# Designing an antibody Fv against the PUA domain of rat 60S ribosome subunit biogenesis protein NIP7 homolog

Target sequence: KYKVWIKPGAEQSFLYGNHVLKSGLGRITENTSQYQGVVVYSMADVPLGFGVAAKSTQDCRKVDPMAIVVFHQADIG

Starting Fv, with heavy (H:) and light (L:) chains each numbered sequentially: VH: QVQLQQSGAELVKPGASVKLSCKASGYTFTADSMYWVKQRPGQGLEWIGEILPLFGKTNFNEKFKSKATLTVDKSSSTAYMQLSSLTSEDSAVYYCTRGALFSYWGQGTLVTVSA VL: DIQMTQSPASLSVSVGETVTITCRASENISNGLAWYQQKQGKSPQLLVYAVSRLKDGVPSRFSGSGSGTQYSLKINSLQSEDFGSYYCQHNLKKSTTFGGGTKLEIK

All structures and binding effects here are computed predictions, and none has been tested experimentally.

## Round 1: H:p.Ser33Ala

The predicted verdict on H:p.Ser33Ala is greatly improved binding. This CDR-H1 position only grazes target Ile68 and Phe71, before and after. The gains appear elsewhere: H:Phe55 now rests against target Phe71, and L:Lys94 hydrogen-bonds to target His19 and the backbone of Gly17. Removing a hydroxyl beside nonpolar side chains may let the whole Fv settle better. This design becomes the baseline.

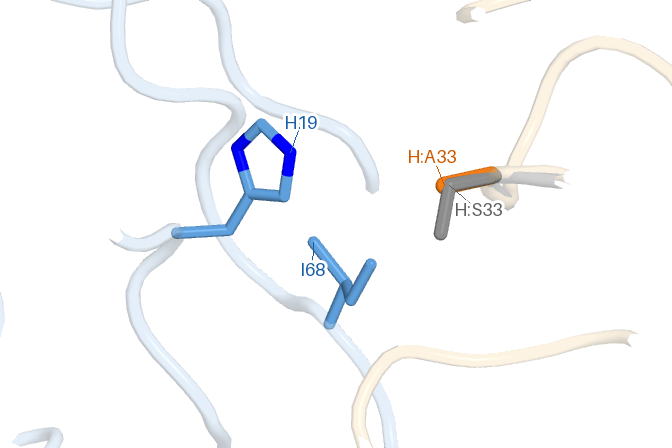
H:p.Ser33Ala near target His19 and Ile68, with the old side chain gray, the new one orange and target residues blue. Only one of the repeated predictions is pictured each time, with dashes for its possible hydrogen bonds; a bond that most other predictions lack is treated as absent in the text.

## Round 2: L:p.Gly32Tyr

The model says L:p.Gly32Tyr leaves binding about as it was. Glycine in CDR-L1 has no consistent contact, whereas tyrosine lies against the target's helical Ser13 and hydrogen-bonds to the Gly9 backbone. Meanwhile L:Lys94 loses its bond to target His19. New contacts need not bring a net gain, and the baseline stays.

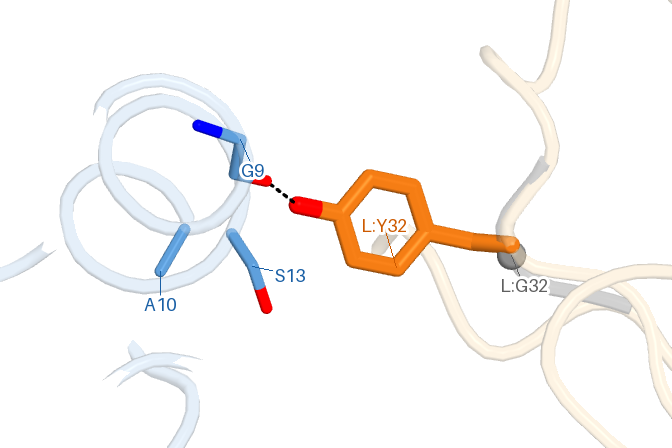
L:p.Gly32Tyr with target Gly9, Ala10 and Ser13.

## Round 3: H:p.Leu52Val

Under H:p.Leu52Val, predicted affinity holds roughly steady. Leucine in CDR-H2 touches target His19 and Phe71, while the shorter valine reaches only Phe71. The bond from L:Lys94 to target His19 also disappears. Keeping a nonpolar group against the target's ring seems sufficient here, but leucine is retained.

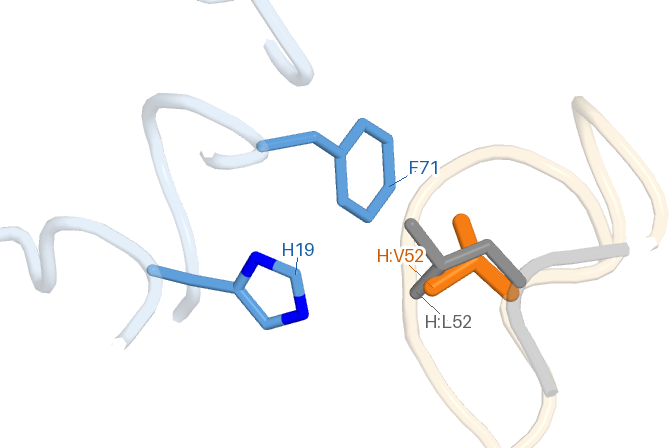
H:p.Leu52Val with target His19 and Phe71.

## Round 4: H:p.Phe55Lys

Computed affinity following H:p.Phe55Lys turns out far lower. The CDR-H2 phenylalanine covers Val52, Phe71 and Gln73 on the target's strands. With lysine, the model cannot place the Fv reliably, so its contacts are unknown. A flexible, charged side chain is probably a poor substitute for a flat ring on this largely nonpolar patch. The baseline stands.

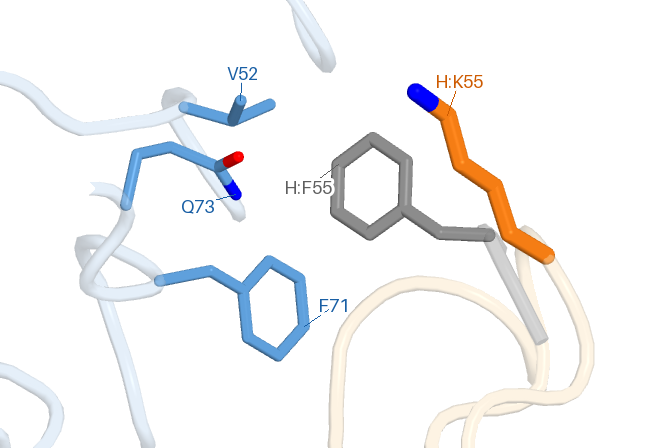
H:p.Phe55Lys with target Val52, Phe71 and Gln73.

## Round 5: H:p.Thr30Ile/H:p.Leu54Tyr/L:p.Lys93Leu

The binder is altered by these three replacements, and its predicted grip is thereby greatly loosened. In the baseline, H:Thr30 hydrogen-bonds to target Tyr35, H:Leu54 nestles against target Tyr35 and Phe71, and L:Lys93 lies along target Tyr16. The variant has no dependable docked structure. Isoleucine cannot supply threonine's hydroxyl, but any of the three could be responsible, and none is kept.

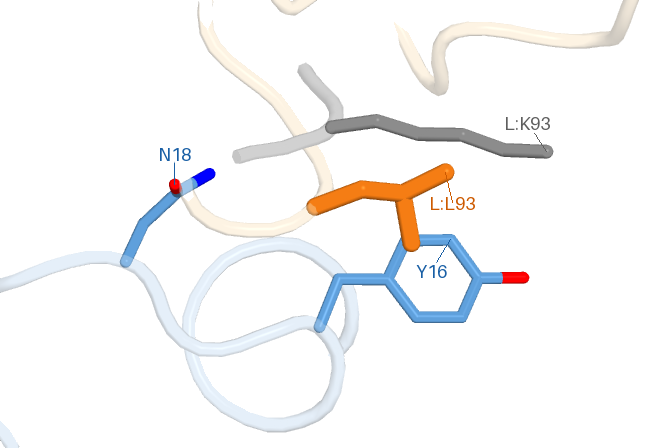
L:p.Lys93Leu with target Tyr16 and Asn18.

## Round 6: H:p.Tyr35Asn/H:p.Phe55Gly/L:p.Lys93Thr

The modeled verdict on this trio is sharply reduced binding. H:Asn35 loses tyrosine's faint touch on target His19, and H:Gly55 gives up all of the phenylalanine's contacts, although L:Thr93 still meets target Tyr16. L:Asn91 gains a backbone hydrogen bond with target Asn18, while L:Lys94 loses its bonds to target Gly17 and His19. The missing phenylalanine is a plausible cause, given round 4, but it is not isolated here. The baseline is unchanged.

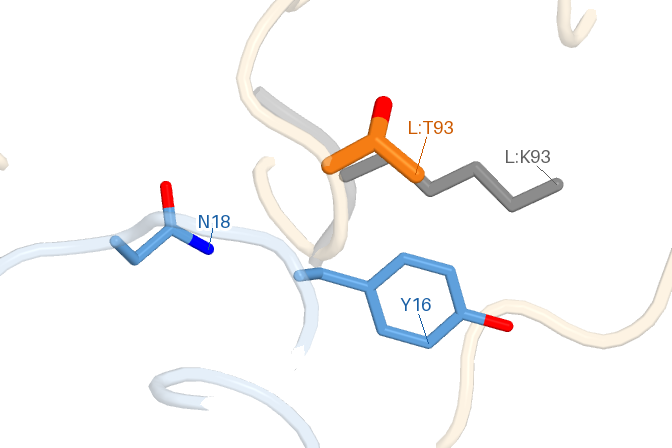
L:p.Lys93Thr with target Tyr16 and Asn18.

## Round 7: H:p.Ala31Val/H:p.Asp32Pro/L:p.Ser30Asn

The model says these replacements severely weaken the interface. Beforehand, the H:Ala31 backbone hydrogen-bonds to target Lys55, H:Asp32 skims target Ile68 and Phe71, and L:Ser30 hydrogen-bonds to target Gln12. Afterward, the Fv's position is uncertain. A branched residue followed by proline could distort CDR-H1, though the light-chain change may also contribute. All three are dropped.

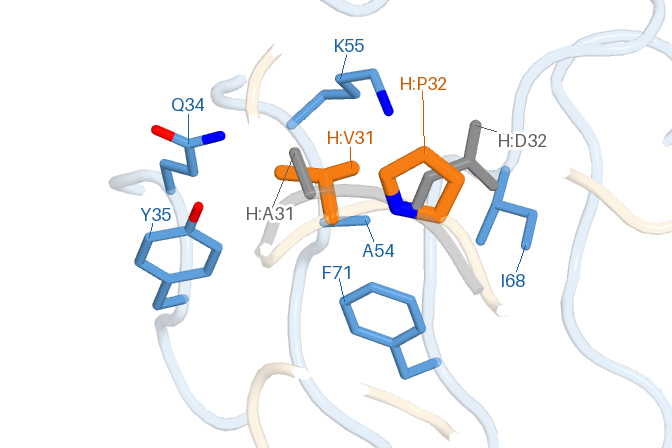
H:p.Ala31Val/H:p.Asp32Pro laid onto the baseline's pose, near target Tyr35, Lys55, Ile68 and Phe71.

## Round 8: H:p.Ala31Tyr

Under H:p.Ala31Tyr, predicted affinity goes down steeply, and no trustworthy complex emerges. Alanine bonds to target Lys55 through its backbone, which tyrosine could also do in principle. The likelier problem is bulk where CDR-H1 approaches the target closely, a reading consistent with the valine variant in round 7. Alanine stays.

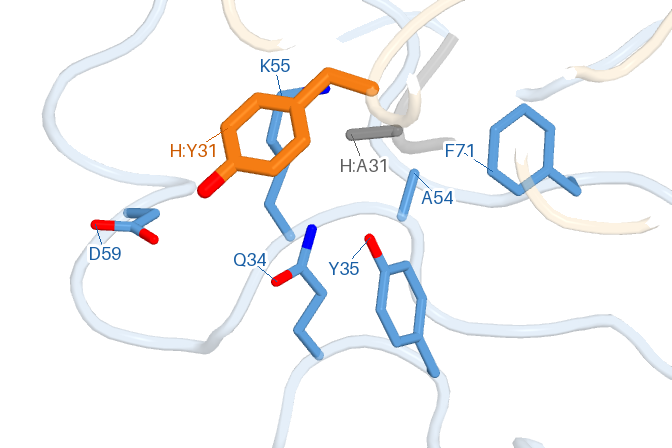
H:p.Ala31Tyr with target Gln34, Tyr35, Ala54 and Lys55.

## Round 9: H:p.Ala33Ile

Modeled affinity following H:p.Ala33Ile turns out much lower. Alanine just brushes target Ile68 and Phe71, and isoleucine yields no reliable binding geometry. Together with round 1, this suggests the position needs to be small as well as nonpolar: light contact does not imply spare room. The baseline keeps alanine.

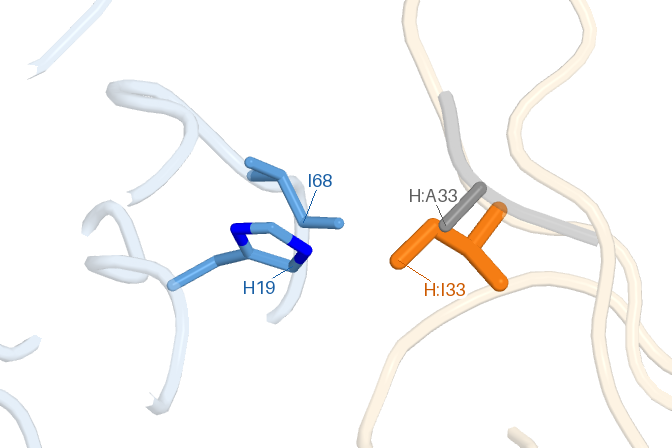
H:p.Ala33Ile with target His19 and Ile68.

## Round 10: H:p.Leu54Tyr/H:p.Ala100Pro/H:p.Leu101Ile

These replacements alter CDR-H2 and CDR-H3, and the predicted grip is loosened. H:Tyr54 keeps target Tyr35 but loses Phe71. H:Pro100 adds target Leu21 to alanine's contact with Ile68, while H:Ile101 loses Leu21 and keeps Met66.

Elsewhere, H:Asp32 gains a salt bridge with target Lys55 and a hydrogen bond to the Ile68 backbone, and H:Arg98 pairs with target Asp64. L:Lys94 loses its bonds to target Gly17 and His19. The new charge pairs apparently fail to offset the losses, and the blame cannot be divided among the replacements. The baseline remains.

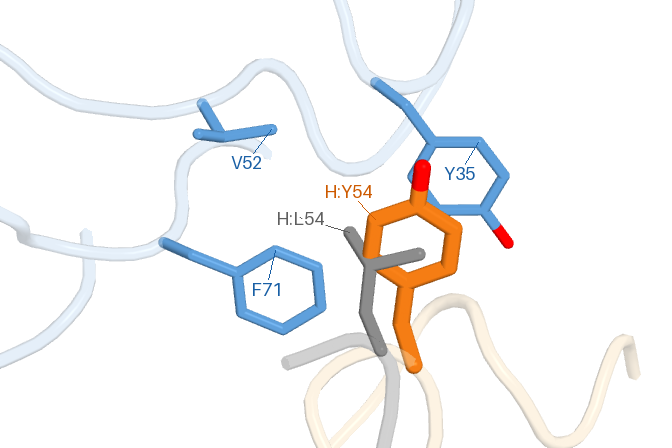
H:p.Leu54Tyr with target Tyr35, Val52 and Phe71.

## Round 11: H:p.Phe55Tyr

The computed verdict on H:p.Phe55Tyr is greatly reduced binding. Phenylalanine's fit against target Val52, Phe71 and Gln73 gives way to a complex the model cannot resolve with confidence. Tyrosine adds only a hydroxyl, which may be too long or too polar for this spot. Phenylalanine is retained.

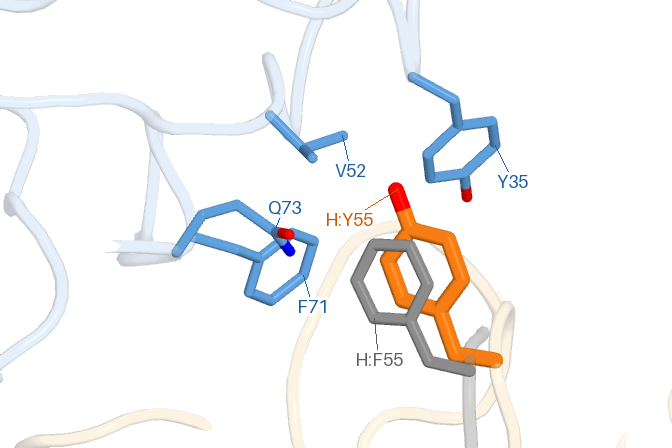
H:p.Phe55Tyr with target Tyr35, Val52, Phe71 and Gln73.

## Round 12: H:p.Ala100Gln

The model says H:p.Ala100Gln strengthens the interface. Alanine in CDR-H3 reaches only target Ile68. Glutamine keeps that contact, extends to target Asn18, His19 and Leu21, and hydrogen-bonds to the His19 backbone. Its methylenes probably suit the nonpolar neighbors while its amide satisfies an exposed backbone group in the loop. This becomes the baseline.

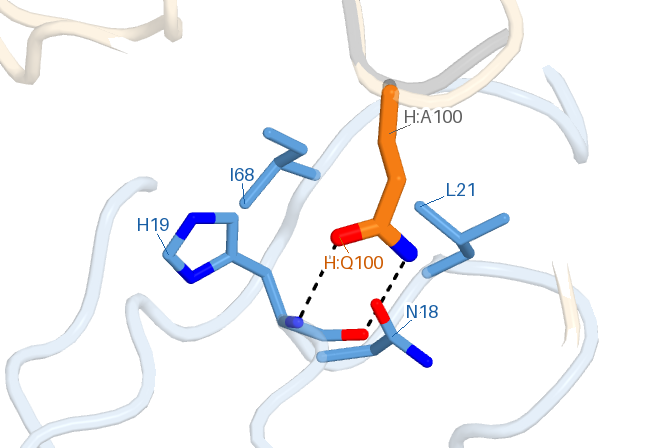
H:p.Ala100Gln with target Asn18, His19, Leu21 and Ile68.

## Round 13: H:p.Gln100Tyr

Under H:p.Gln100Tyr, expected affinity goes down sharply. Tyrosine still touches target Asn18, Leu21 and Ile68 and adds a hydrogen bond to Asn18, but it loses His19, including the backbone bond. That loss is unlikely to be the whole explanation, since alanine also lacks the bond. The rigid ring may fit poorly where a slender chain can adapt. Glutamine stays.

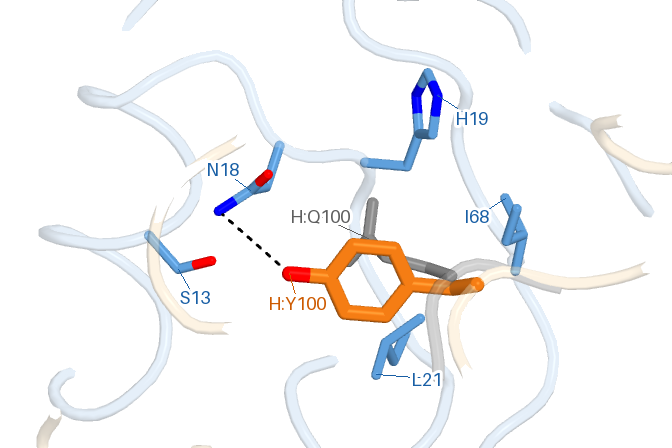
H:p.Gln100Tyr with target Ser13, Asn18, His19, Leu21 and Ile68.

## Round 14: H:p.Phe55Tyr

Predicted affinity following H:p.Phe55Tyr, now alongside H:Gln100, again turns out far lower. This time the contacts can be read: tyrosine leaves target Val52 and only skims Phe71, His72 and Gln73. The light chain's contacts shift too. L:Leu92 loses target Gln12, L:Lys94 trades its bond to target Gly17 for simple contact, and L:Asn91 gains a backbone bond with target Asn18. The hydroxyl seems to keep the ring from seating, and the baseline holds.

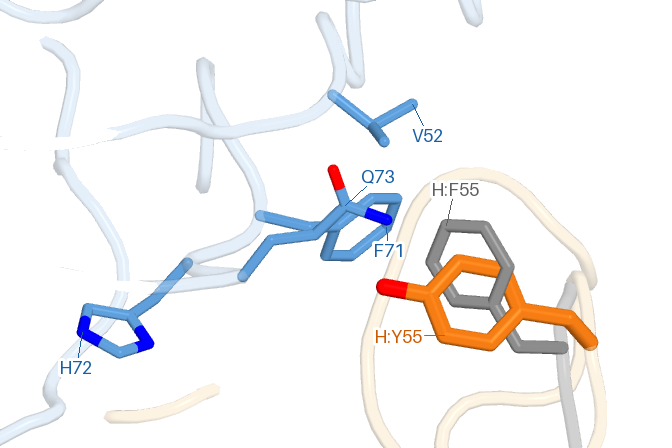
H:p.Phe55Tyr with target Val52, Phe71, His72 and Gln73.

## Round 15: L:p.Gly32Tyr

The baseline is altered by L:p.Gly32Tyr, and its modeled grip is kept much as it was. As in round 2, tyrosine reaches target Ser13 and bonds to the Gly9 backbone where glycine has no steady partner. This time nothing is lost elsewhere, so the contacts do not explain the lack of benefit. Glycine remains.

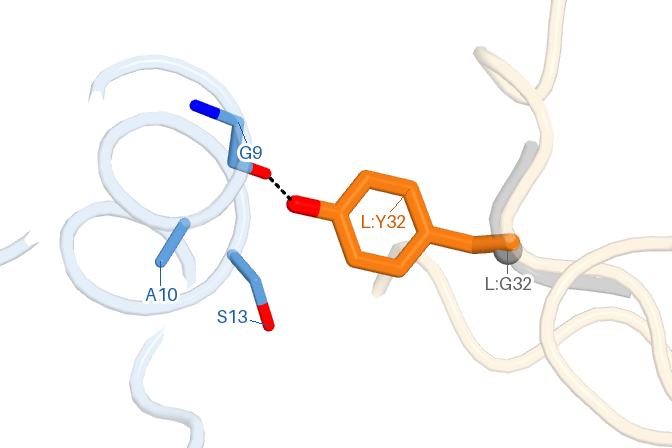
L:p.Gly32Tyr with target Gly9, Ala10 and Ser13.

## Round 16: H:p.Ser103Gln/L:p.Lys55Arg/L:p.Ser95Pro

The predicted verdict on this combination is improved binding. In CDR-H3, serine merely grazes target Met66, whereas H:Gln103 lies against it and hydrogen-bonds to its backbone. In CDR-L2, L:Arg55 touches Met66 more lightly than lysine does. L:Pro95, like serine, makes no lasting contact, though it could stiffen CDR-L3. Elsewhere, L:Leu92 gains target Ser13 and H:Gln100 loses target Asn18.

The new backbone bond is an appealing explanation, but no variant separates the three replacements. All enter the baseline together.

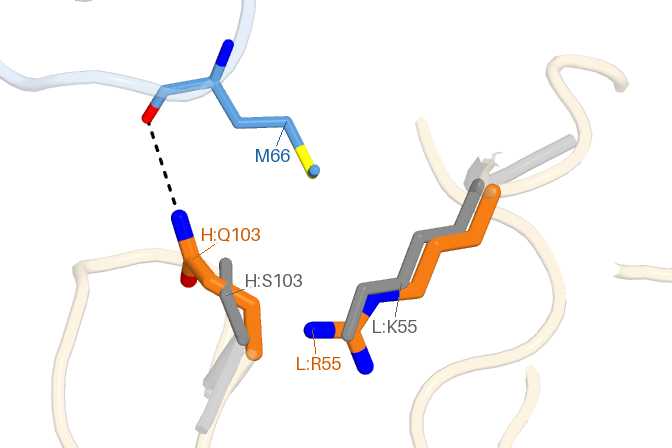
H:p.Ser103Gln/L:p.Lys55Arg with target Met66.

## The resulting design

The best design carries H:p.Ser33Ala/H:p.Ala100Gln/H:p.Ser103Gln/L:p.Lys55Arg/L:p.Ser95Pro. It is predicted to bind far better than the starting Fv, with a confidently modeled interface.

Final sequence: VH: QVQLQQSGAELVKPGASVKLSCKASGYTFTADAMYWVKQRPGQGLEWIGEILPLFGKTNFNEKFKSKATLTVDKSSSTAYMQLSSLTSEDSAVYYCTRGQLFQYWGQGTLVTVSA VL: DIQMTQSPASLSVSVGETVTITCRASENISNGLAWYQQKQGKSPQLLVYAVSRLRDGVPSRFSGSGSGTQYSLKINSLQSEDFGSYYCQHNLKKPTTFGGGTKLEIK

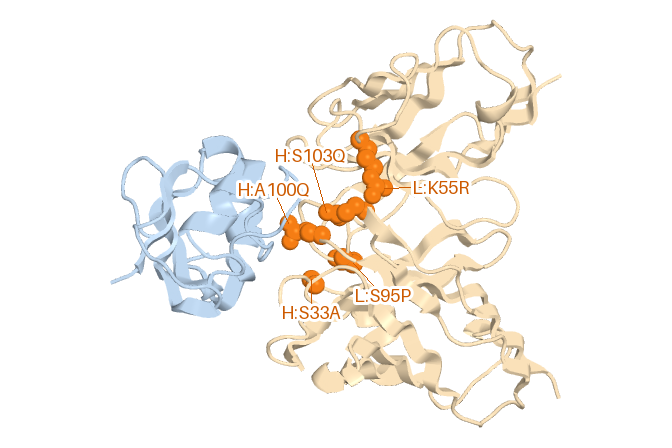
The final complex, with the target pale blue, the binder pale orange and side chains that differ from the start shown as orange spheres.

## What this target wants from a binder

On the target's strands, the predictions favor nonpolar side chains around Phe71. H:Phe55 covers target Val52, Phe71 and Gln73, and even tyrosine substitutes poorly. H:Leu52 and H:Leu54 complete this patch, with valine tolerated at H:52. Nearby, CDR-H1 does best with alanine at H:31 and H:33.

At the target's loops, the models favor a slender side chain that combines surface contact with a backbone hydrogen bond. H:Gln100 does this at target His19. H:Gln103 does likewise at target Met66, although its benefit is seen only in combination. H:Leu101 adds nonpolar contact with target Leu21 and Met66, and L:Tyr49 also meets Met66.

The favored design keeps hydrogen bonds from H:Thr30, H:Glu50, L:Ser30 and L:Lys94 to target Tyr35, His19, Gln12 and the Gly17 backbone, respectively, while L:Leu92 and L:Lys93 lie against target Tyr16. None of these binder positions is varied alone, so their individual worth is uncertain.

The predictions argue against bulk at H:31 and H:33, charge or an added hydroxyl at H:55, and tyrosine at H:100. They offer no clear reward for reaching toward target Gly9 with tyrosine at L:32.